The target, a tetracycline repressor-like C-terminal domain-containing protein from Pseudomonas: MECSVRDRIRRLEVLPNAGMAITGFFAEVLNRTLTDPLHRGCLLVNSALEATAEDPDLRQAIATELETIRCFFRDRLLAFSKQSSGAVVIDGCQGANHLLSVLLGVRVLARVSPDPTCVTEAIEIALNNLGLPPLVHSNVH

The starting design, an 86-residue minibinder: DIYDLFNKFVRLRRLRRKQKRKRKGKKSKEEEEIDKMLKKIRKKMGNAVKIFFEKDYGEDSEEFKEMMEKISKQIDKLMKRIEKLL

This is the structural model for those sequences.
């Protein structure tokens, strides 16, 4: 079954637990990354690296996709902050930028060196620093 | 598929950059043709990627793969010509 980034967001944003929505997003991305036998990486990252000023429509399509992901993280962080009393409180934009950077970094690492330990640890540290739920299924620490 | 085309394109651009670094004179007519073909490939690939995101395709979309079949043939033809000139 085909699954776009926006399909993933639509499924996860309706979860009552906002923290689990963010963790679920990374869990799905990690699983896709680790089970891709061709190590194809991420079309979004690959195209962003090749986009130039000569491709304004391409750049805009990429920026829109990145903003969609960033808004998902920001909105879920805001909801998470309201749902928990004692969680680390961070500006939703700063937290979203951080999570987006980790996501893109993981996708880059997967392309050149798909070490499951390195990418899993990067995600877990980012989640822990924001007080978000850890990766649950088959994660060994 | 588009991931393979992307990888080939990146490799050809790296080879072209190495060719530029070794050149001592003016850009040859062959180098100009290579650059024009690389630009055409980038445009075709960029349009395909734009459509991928705008239409909200999944990574394994059969509809997108079918669309890419025609574009892939055009791009492969250009890449083969570039490889002969490099």
């Amino acid at each position: 079954m085909e699954c776009s980034v926006r399909d993933r967001i639509r499924r996860l944003e309706v979860l009552p637990n906002a923290g689990m929505a963010i963790t679920g997003f990374f869990a799905e991305v990690l699983n896709r990354t680790l089970t891709d036998p061709l190590h194809r990486g991420c079309l979004l990252v690959n195209s962003a690296l090749e986009a130039t000023a000569e491709d304004p429509d391409l750049r805009q399509a990429i920026a829109t996709e990145l903003e969609t992901i960033r808004c998902f993280f920001r909105d879920r962080l805001l909801a998470f902050s309201k749902q928990s009393s004692g969680a680390v409180v961070i500006d939703g934009c700063q937290g979203a930028n951080h999570l987006l950077s980790v996501l893109l970094g993981v996708r880059v690492l997967a392309r050149v060196s798909p070490d499951p330990t390195c990418v899993t640890e990067a995600i877990e540290i980012a989640l822990n620093n924001l007080g978000l739920p850890p990766l649950v299924h088959s994660n060994v620490h | 598929d588009i991931y393979d085309l992307f990888n080939k394109f990146v490799r050809l651009r790296r080879l072209r950059r190495k060719q530029k670094r070794k050149r001592k004179g003016k850009k040859s007519k062959e180098e100009e043709e290579i650059d024009k073909m690389l630009k055409k490939i980038r445009k075709k690939m960029g349009n395909a990627v734009k459509i991928f995101f705008e239409k909200d395709y999944g990574e394994d979309s059969e509809e997108f793969k079918e669309m890419m079949e025609k574009i892939s043939k055009q791009i492969d033809k250009l890449m083969k010509r570039i490889e002969k000139l490099l």

The site was largely helical, with a hydrophobic patch formed by target Leu43, Leu44, Leu58 and Ala61. Around it lay the target's acidic Glu50, Glu54, Asp55 and Asp57 and its basic Arg6, Arg32 and Arg40. The binder met this surface with its first two helices and the loop that followed them. All structures and outcomes here were computed, and none was measured.

Round 1 tried N7S+F53M. On the binder's first helix, Asn7 had hydrogen-bonded to target Arg111; on the second, Phe53 had rested against target Leu44 and Glu65 and made a backbone hydrogen bond to Arg6. Predicted binding was weaker, and the starting design was kept. The variant could not be placed reliably, so its contacts were unknown. Flexible methionine may have filled the site less well than a rigid ring, although shortening Asn7 could also have mattered.

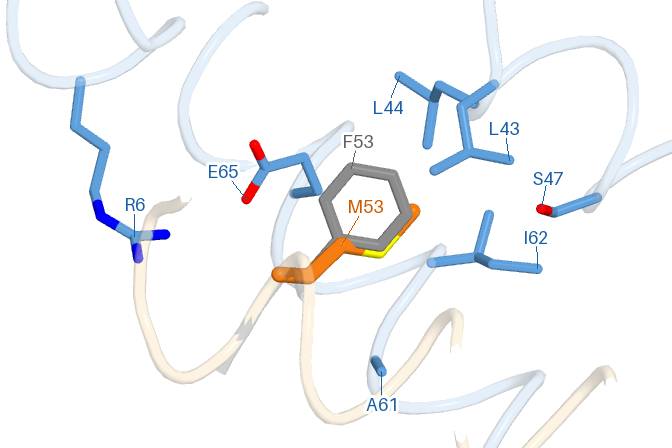
Binder F53M is shown with target Arg6, Leu43, Leu44 and Glu65, with the old side chain gray, the new one orange and target residues blue. Only one of the repeated predictions is pictured each time, with dashes for its possible hydrogen bonds; a bond that most other predictions lack is treated as absent in the text.

Round 2 combined G46R+E62N. Binder Gly46, in the second helix, had grazed target Leu58, and binder Glu62, in the third, had just reached target Glu2. The pair came out far behind in the prediction and was dropped. No dependable arrangement of the complex emerged. Glycine lets a helix approach another surface closely, so arginine may have crowded the target, but its effect was not isolated.

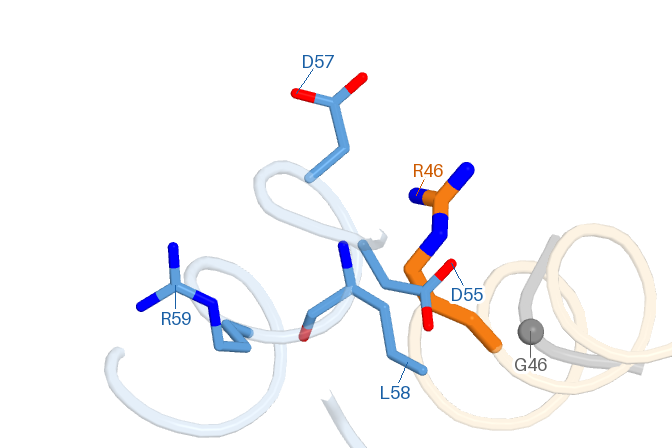
Binder G46R is overlaid on the earlier design's pose, beside target Asp55, Asp57, Leu58 and Arg59.

Round 3 made a single replacement in the second helix, R42H. The arginine had hydrogen-bonded to target Thr52 and formed salt bridges with target Glu54 and Asp55. Predicted binding improved, making this the best design so far. Histidine hydrogen-bonded to the target's Glu54 backbone and to Asp55, and the binder shifted. Its Val10 now met target Glu50, while its Arg13 traded a salt bridge with Glu50 for a bond to that residue's backbone and a salt bridge with Asp55. Binder Asn7 and Val49 lost target Arg111 and Ser47, respectively. The shorter side chain probably let the helices settle more favorably against the acidic edge of the site.

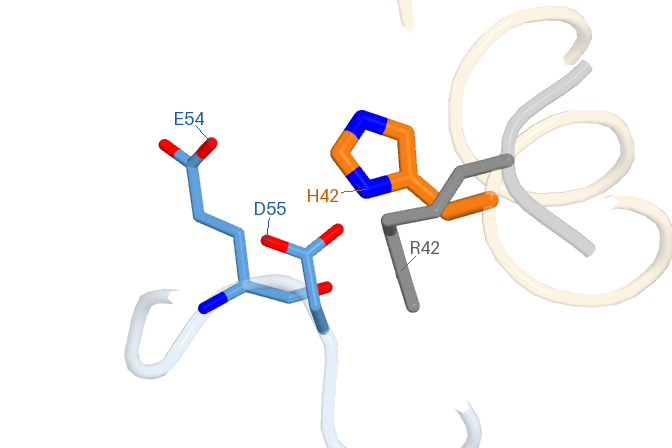
Binder R42H appears with target Glu54 and Asp55, with the old binder overlaid on the new pose.

Round 4 introduced G46N+F52L, both in the second helix. Binder Gly46 had lightly touched target Asp57, Leu58 and Ala61, while binder Phe52 had lain against target Leu43. Predicted binding was much weaker, and neither replacement was retained. The variant's position was uncertain. Crowding at position 46 would fit both this result and round 2, though losing the ring at position 52 was another possible cause.

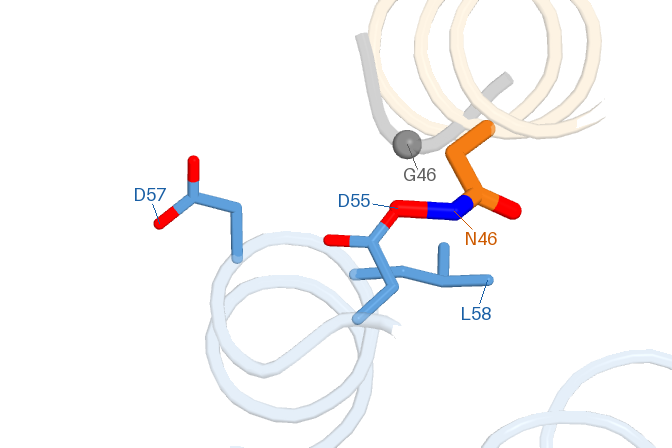
Binder G46N is shown near target Asp55, Asp57 and Leu58.

Round 5 tested R13Q+F52Y. Binder Arg13 had bonded to the target's Glu50 backbone, Thr52 and Asp55, and binder Phe52 had contacted target Leu43. Predicted binding was reduced, so the pair was set aside. Tyrosine kept the Leu43 contact and added packing and a hydrogen bond with target Glu2, but glutamine only brushed Asp55. Losing a positive charge beside the acidic edge may have outweighed anything the hydroxyl offered.

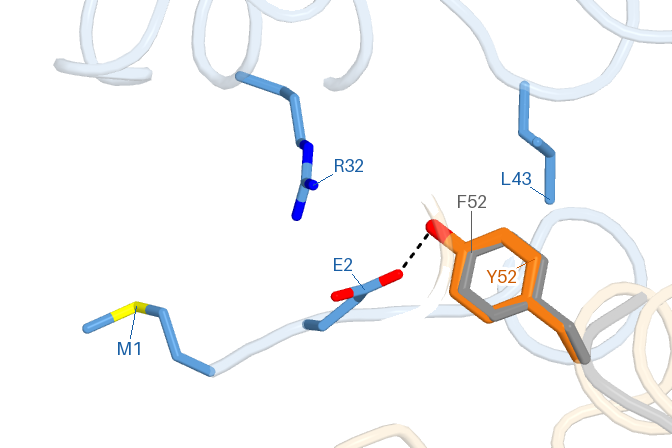
Binder F52Y is shown among target Met1, Glu2, Arg32 and Leu43.

Round 6 examined F6I alone. From the first helix, binder Phe6 had spread across target Leu43, Asn46, Ser47, Glu50 and Leu58. The variant fell far behind in the prediction and was discarded. It had no trustworthy placement on the target. Hydrophobicity alone was apparently insufficient: isoleucine branches close to the backbone and lacks the reach and broad face of a phenyl ring.

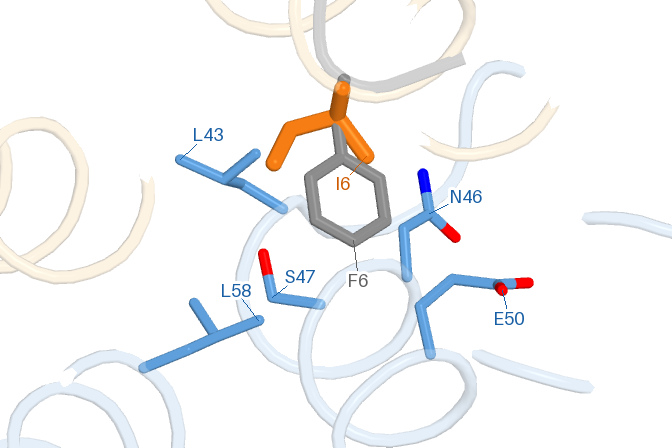
Binder F6I is drawn with target Leu43, Asn46, Ser47, Glu50 and Leu58.

In round 7, E54Q neutralized a second-helix glutamate that had scarcely reached target Arg6. Predicted binding was essentially unchanged, and the replacement was not carried forward. Glutamine made the same glancing contact, while elsewhere binder Arg14 lost its salt bridge with target Glu50. The charge at binder position 54 seemed too peripheral to matter much.

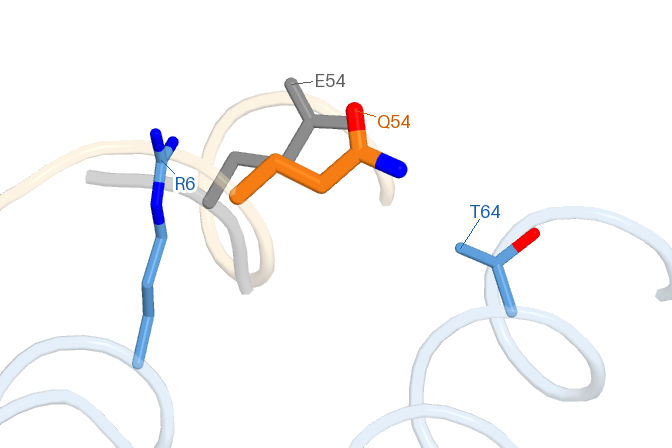
Binder E54Q appears beside target Arg6 and Thr64.

Round 8 paired V10S+V49F. Binder Val10 had leaned on target Glu50 from the first helix, and binder Val49 on target Leu43 and Leu58 from the second. Predicted binding was weaker, so both valines stayed. Serine hydrogen-bonded to Glu50, and phenylalanine reached target Ser47 as well as both leucines. Binder Glu54 gained packing against target Arg6, but binder Arg14 lost its salt bridge with Glu50. With contacts mostly gained, the model offered no clear explanation for the decline.

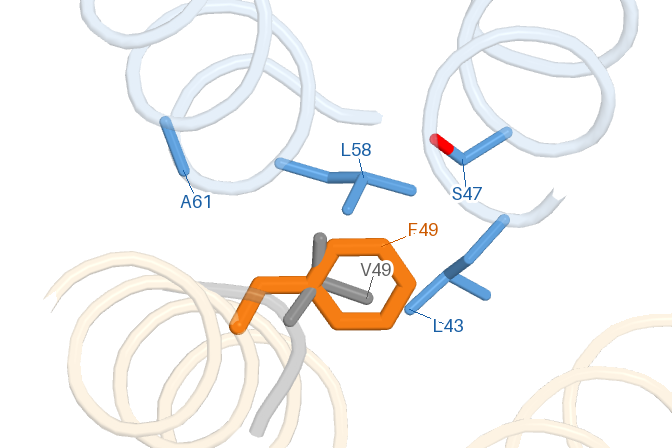
Binder V49F is shown with target Leu43, Ser47, Leu58 and Ala61.

Round 9 brought F6T+Y57N. Binder Phe6 had covered the surface around target Leu43, Glu50 and Leu58, and Tyr57, in the binder's loop, had rested on target Met1. Predicted binding was greatly reduced, and the pair was rejected. The modelled complex was too uncertain to interpret. As in round 6, a small branched residue probably could not stand in for Phe6, although removing Tyr57 may have contributed.

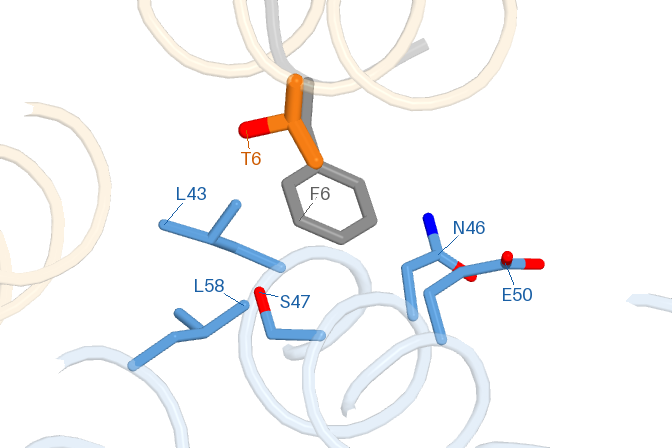
Binder F6T is drawn beside target Leu43, Asn46, Ser47, Glu50 and Leu58.

Round 10 applied F9Y+R13K to the first helix. Binder Phe9 had only skimmed target Asp55, whereas binder Arg13 had formed a salt bridge with it and hydrogen bonds to target Thr52 and the Glu50 backbone. This variant came out ahead in the prediction and became the best design so far. Tyrosine added a hydrogen bond to Asp55; lysine kept the salt bridge and backbone bond but gave up Thr52. Adding a donor while preserving the positive charge plausibly suited the acidic edge, though neither replacement was tested alone.

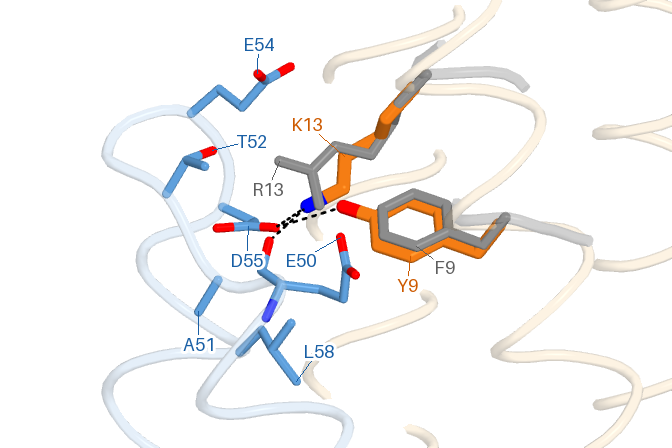
Binder F9Y+R13K is shown with target Glu50, Thr52, Glu54, Asp55 and Leu58.

Round 11 tried D1Y+R17I. Binder Asp1, at the amino terminus, had formed a salt bridge with target Arg40, and binder Arg17, in the first helix, another with target Glu54. Predicted binding was far weaker, and both original residues were kept. Neither new side chain held a steady target contact. One or both charge pairs may have helped anchor the helix, a role these uncharged residues did not take over.

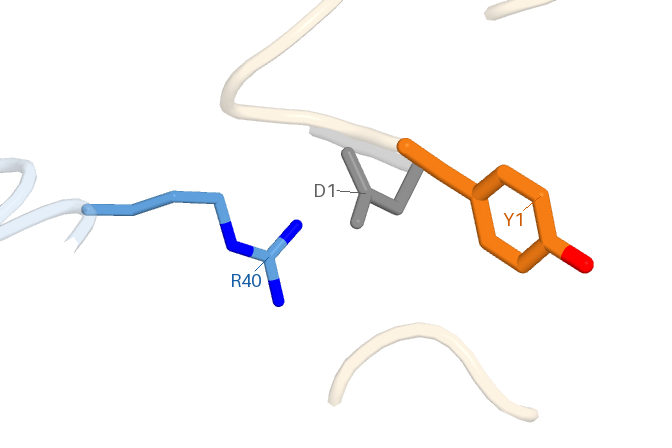
Binder D1Y appears with target Arg40.

Round 12 made V10K, replacing the binder valine that had rested against target Glu50. The variant finished far behind in the prediction and was not kept. Lysine still touched Glu50 but formed no salt bridge, and the binder moved. Its Tyr3 gained contacts with target Cys42, Asn46 and the Leu43 backbone, while its Phe6 left target Leu43 and Leu58 and its Asp1 left target Arg40. The longer side chain apparently disturbed the helix's seating despite its complementary charge.

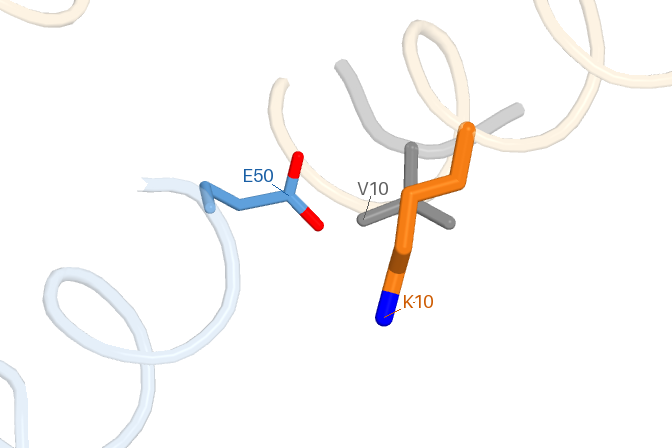
Binder V10K is shown beside target Glu50, with the old binder overlaid on the new pose.

Round 13 combined V10E+E59D. Binder Val10 had contacted target Glu50, and Glu59, in the binder's loop, had lain against target Met1. Predicted binding was sharply reduced, leaving the best design so far as it was. Aspartate formed a salt bridge with target Arg32, but the new glutamate sat close to the like-charged Glu50. The binder shifted: its Tyr9, Lys13 and His42 made new contacts with Glu50, while its Phe6 lost target Leu58 and its Tyr9 lost the bond to target Asp55. Repulsion may have contributed, but together with round 12 this suggested that position 10 tolerated long side chains of either charge poorly.

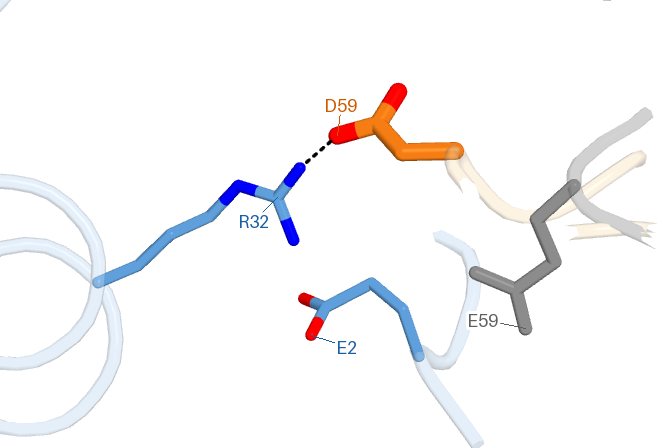
Binder E59D is shown with target Glu2 and Arg32, with the old binder overlaid on the new pose.

Round 14 introduced H42S+D56G. By this stage binder His42 simply rested against target Glu54, and Asp56, in the binder's loop, hardly reached target Arg10. Predicted binding was stronger, and both replacements were carried forward. Serine hydrogen-bonded to the target's Glu54 backbone and to Asp55, while glycine grazed target Ser4. Binder Tyr9 and Lys43 gained packing against target Asp55 and Asp57, respectively, and binder Lys13 bonded to target Thr52. A small polar residue at position 42 may have allowed a closer fit, echoing round 3, though a more flexible loop could also have helped.

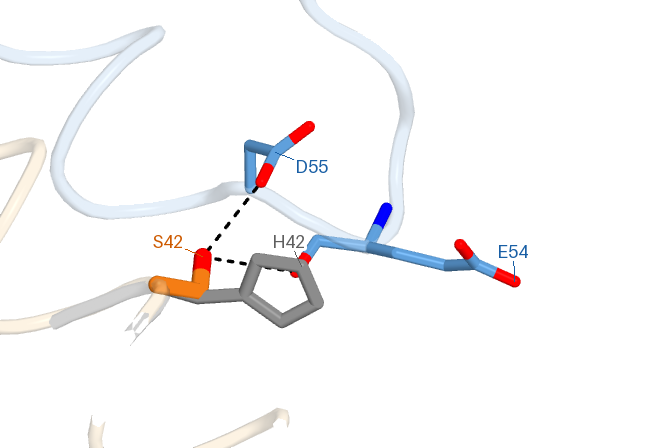
Binder H42S appears beside target Glu54 and Asp55.

Round 15 tested K43H+F53H in the second helix. Binder Lys43 had lain against target Asp57 and formed a salt bridge with it; binder Phe53 had nestled among target Leu43, Leu44, Ala61, Ile62 and Glu65. The pair came out far behind in the prediction and was dropped. Binder His43 replaced the salt bridge with a hydrogen bond, and binder His53 retained only Leu44 and Glu65. Binder Phe6, Lys13 and Ser42 also lost contacts. A smaller, more polar ring probably suited the hydrophobic patch poorly, though the lost charge pair could have shared the blame.

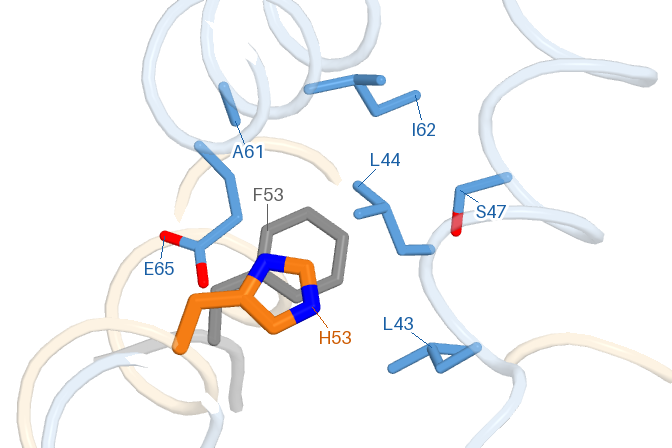
Binder F53H is shown among target Leu43, Leu44, Ala61, Ile62 and Glu65.

Round 16 paired D1S+F6D. Binder Asp1 had formed its salt bridge with target Arg40, and binder Phe6 had spanned target Leu43, Ser47, Glu50 and Leu58. Predicted binding was weaker, and neither replacement was adopted. Serine made no stable contact, the new aspartate touched only Leu43, and binder Lys13 lost its bond to target Thr52. Lost aromatic packing and the missing salt bridge were both plausible causes. The contacts did not explain why this decline was milder than those with other replacements of Phe6.

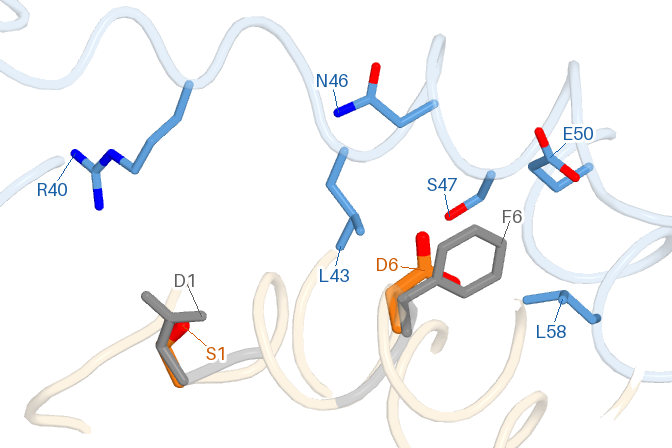
Binder D1S+F6D is drawn with target Arg40, Leu43, Ser47, Glu50 and Leu58.

The best design overall came from round 14. It carried F9Y+R13K+R42S+D56G relative to the start, and its predicted binding was much stronger, with a confidently modelled interface.

Its sequence was: DIYDLFNKYVRLKRLRRKQKRKRKGKKSKEEEEIDKMLKKISKKMGNAVKIFFEKGYGEDSEEFKEMMEKISKQIDKLMKRIEKLL

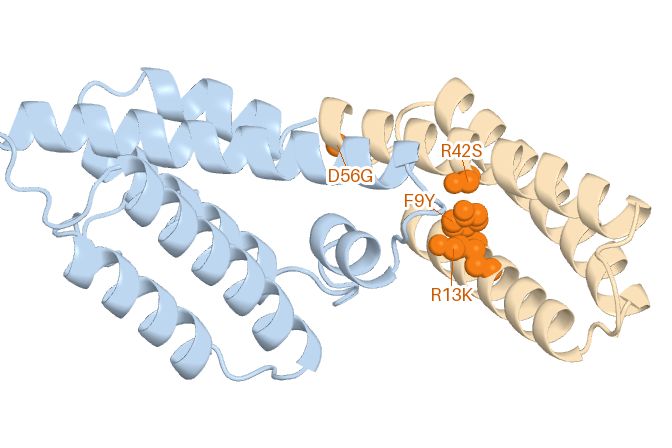
The whole final complex is shown with the target pale blue, the binder pale orange and the side chains that differ from the start as orange spheres.

For this target, the predictions favored a hydrophobic center, with binder Phe6, Val49, Phe52 and Phe53 covering the patch around target Leu43 and Leu58, assisted by binder Ile2 and Tyr3. The case for a large aromatic side chain was clearest at position 6, since positions 52 and 53 changed only alongside others. Close fit seemed to call for compact valine at binder position 10 and glycine at 46.

Along the acidic edge, the predictions favored hydrogen-bond donors and positive charges: binder Tyr9, Lys13 and a small polar Ser42 around target Asp55, binder Arg14 beside target Glu50, and binder Lys43 beside target Asp57. Binder Asp1 supplied the opposite charge for target Arg40. The predictions went against designs that shrank the central rings, put long charged residues at position 10, enlarged position 46, or removed the charges at positions 1, 13, 17 or 43, although most of that evidence came from paired replacements.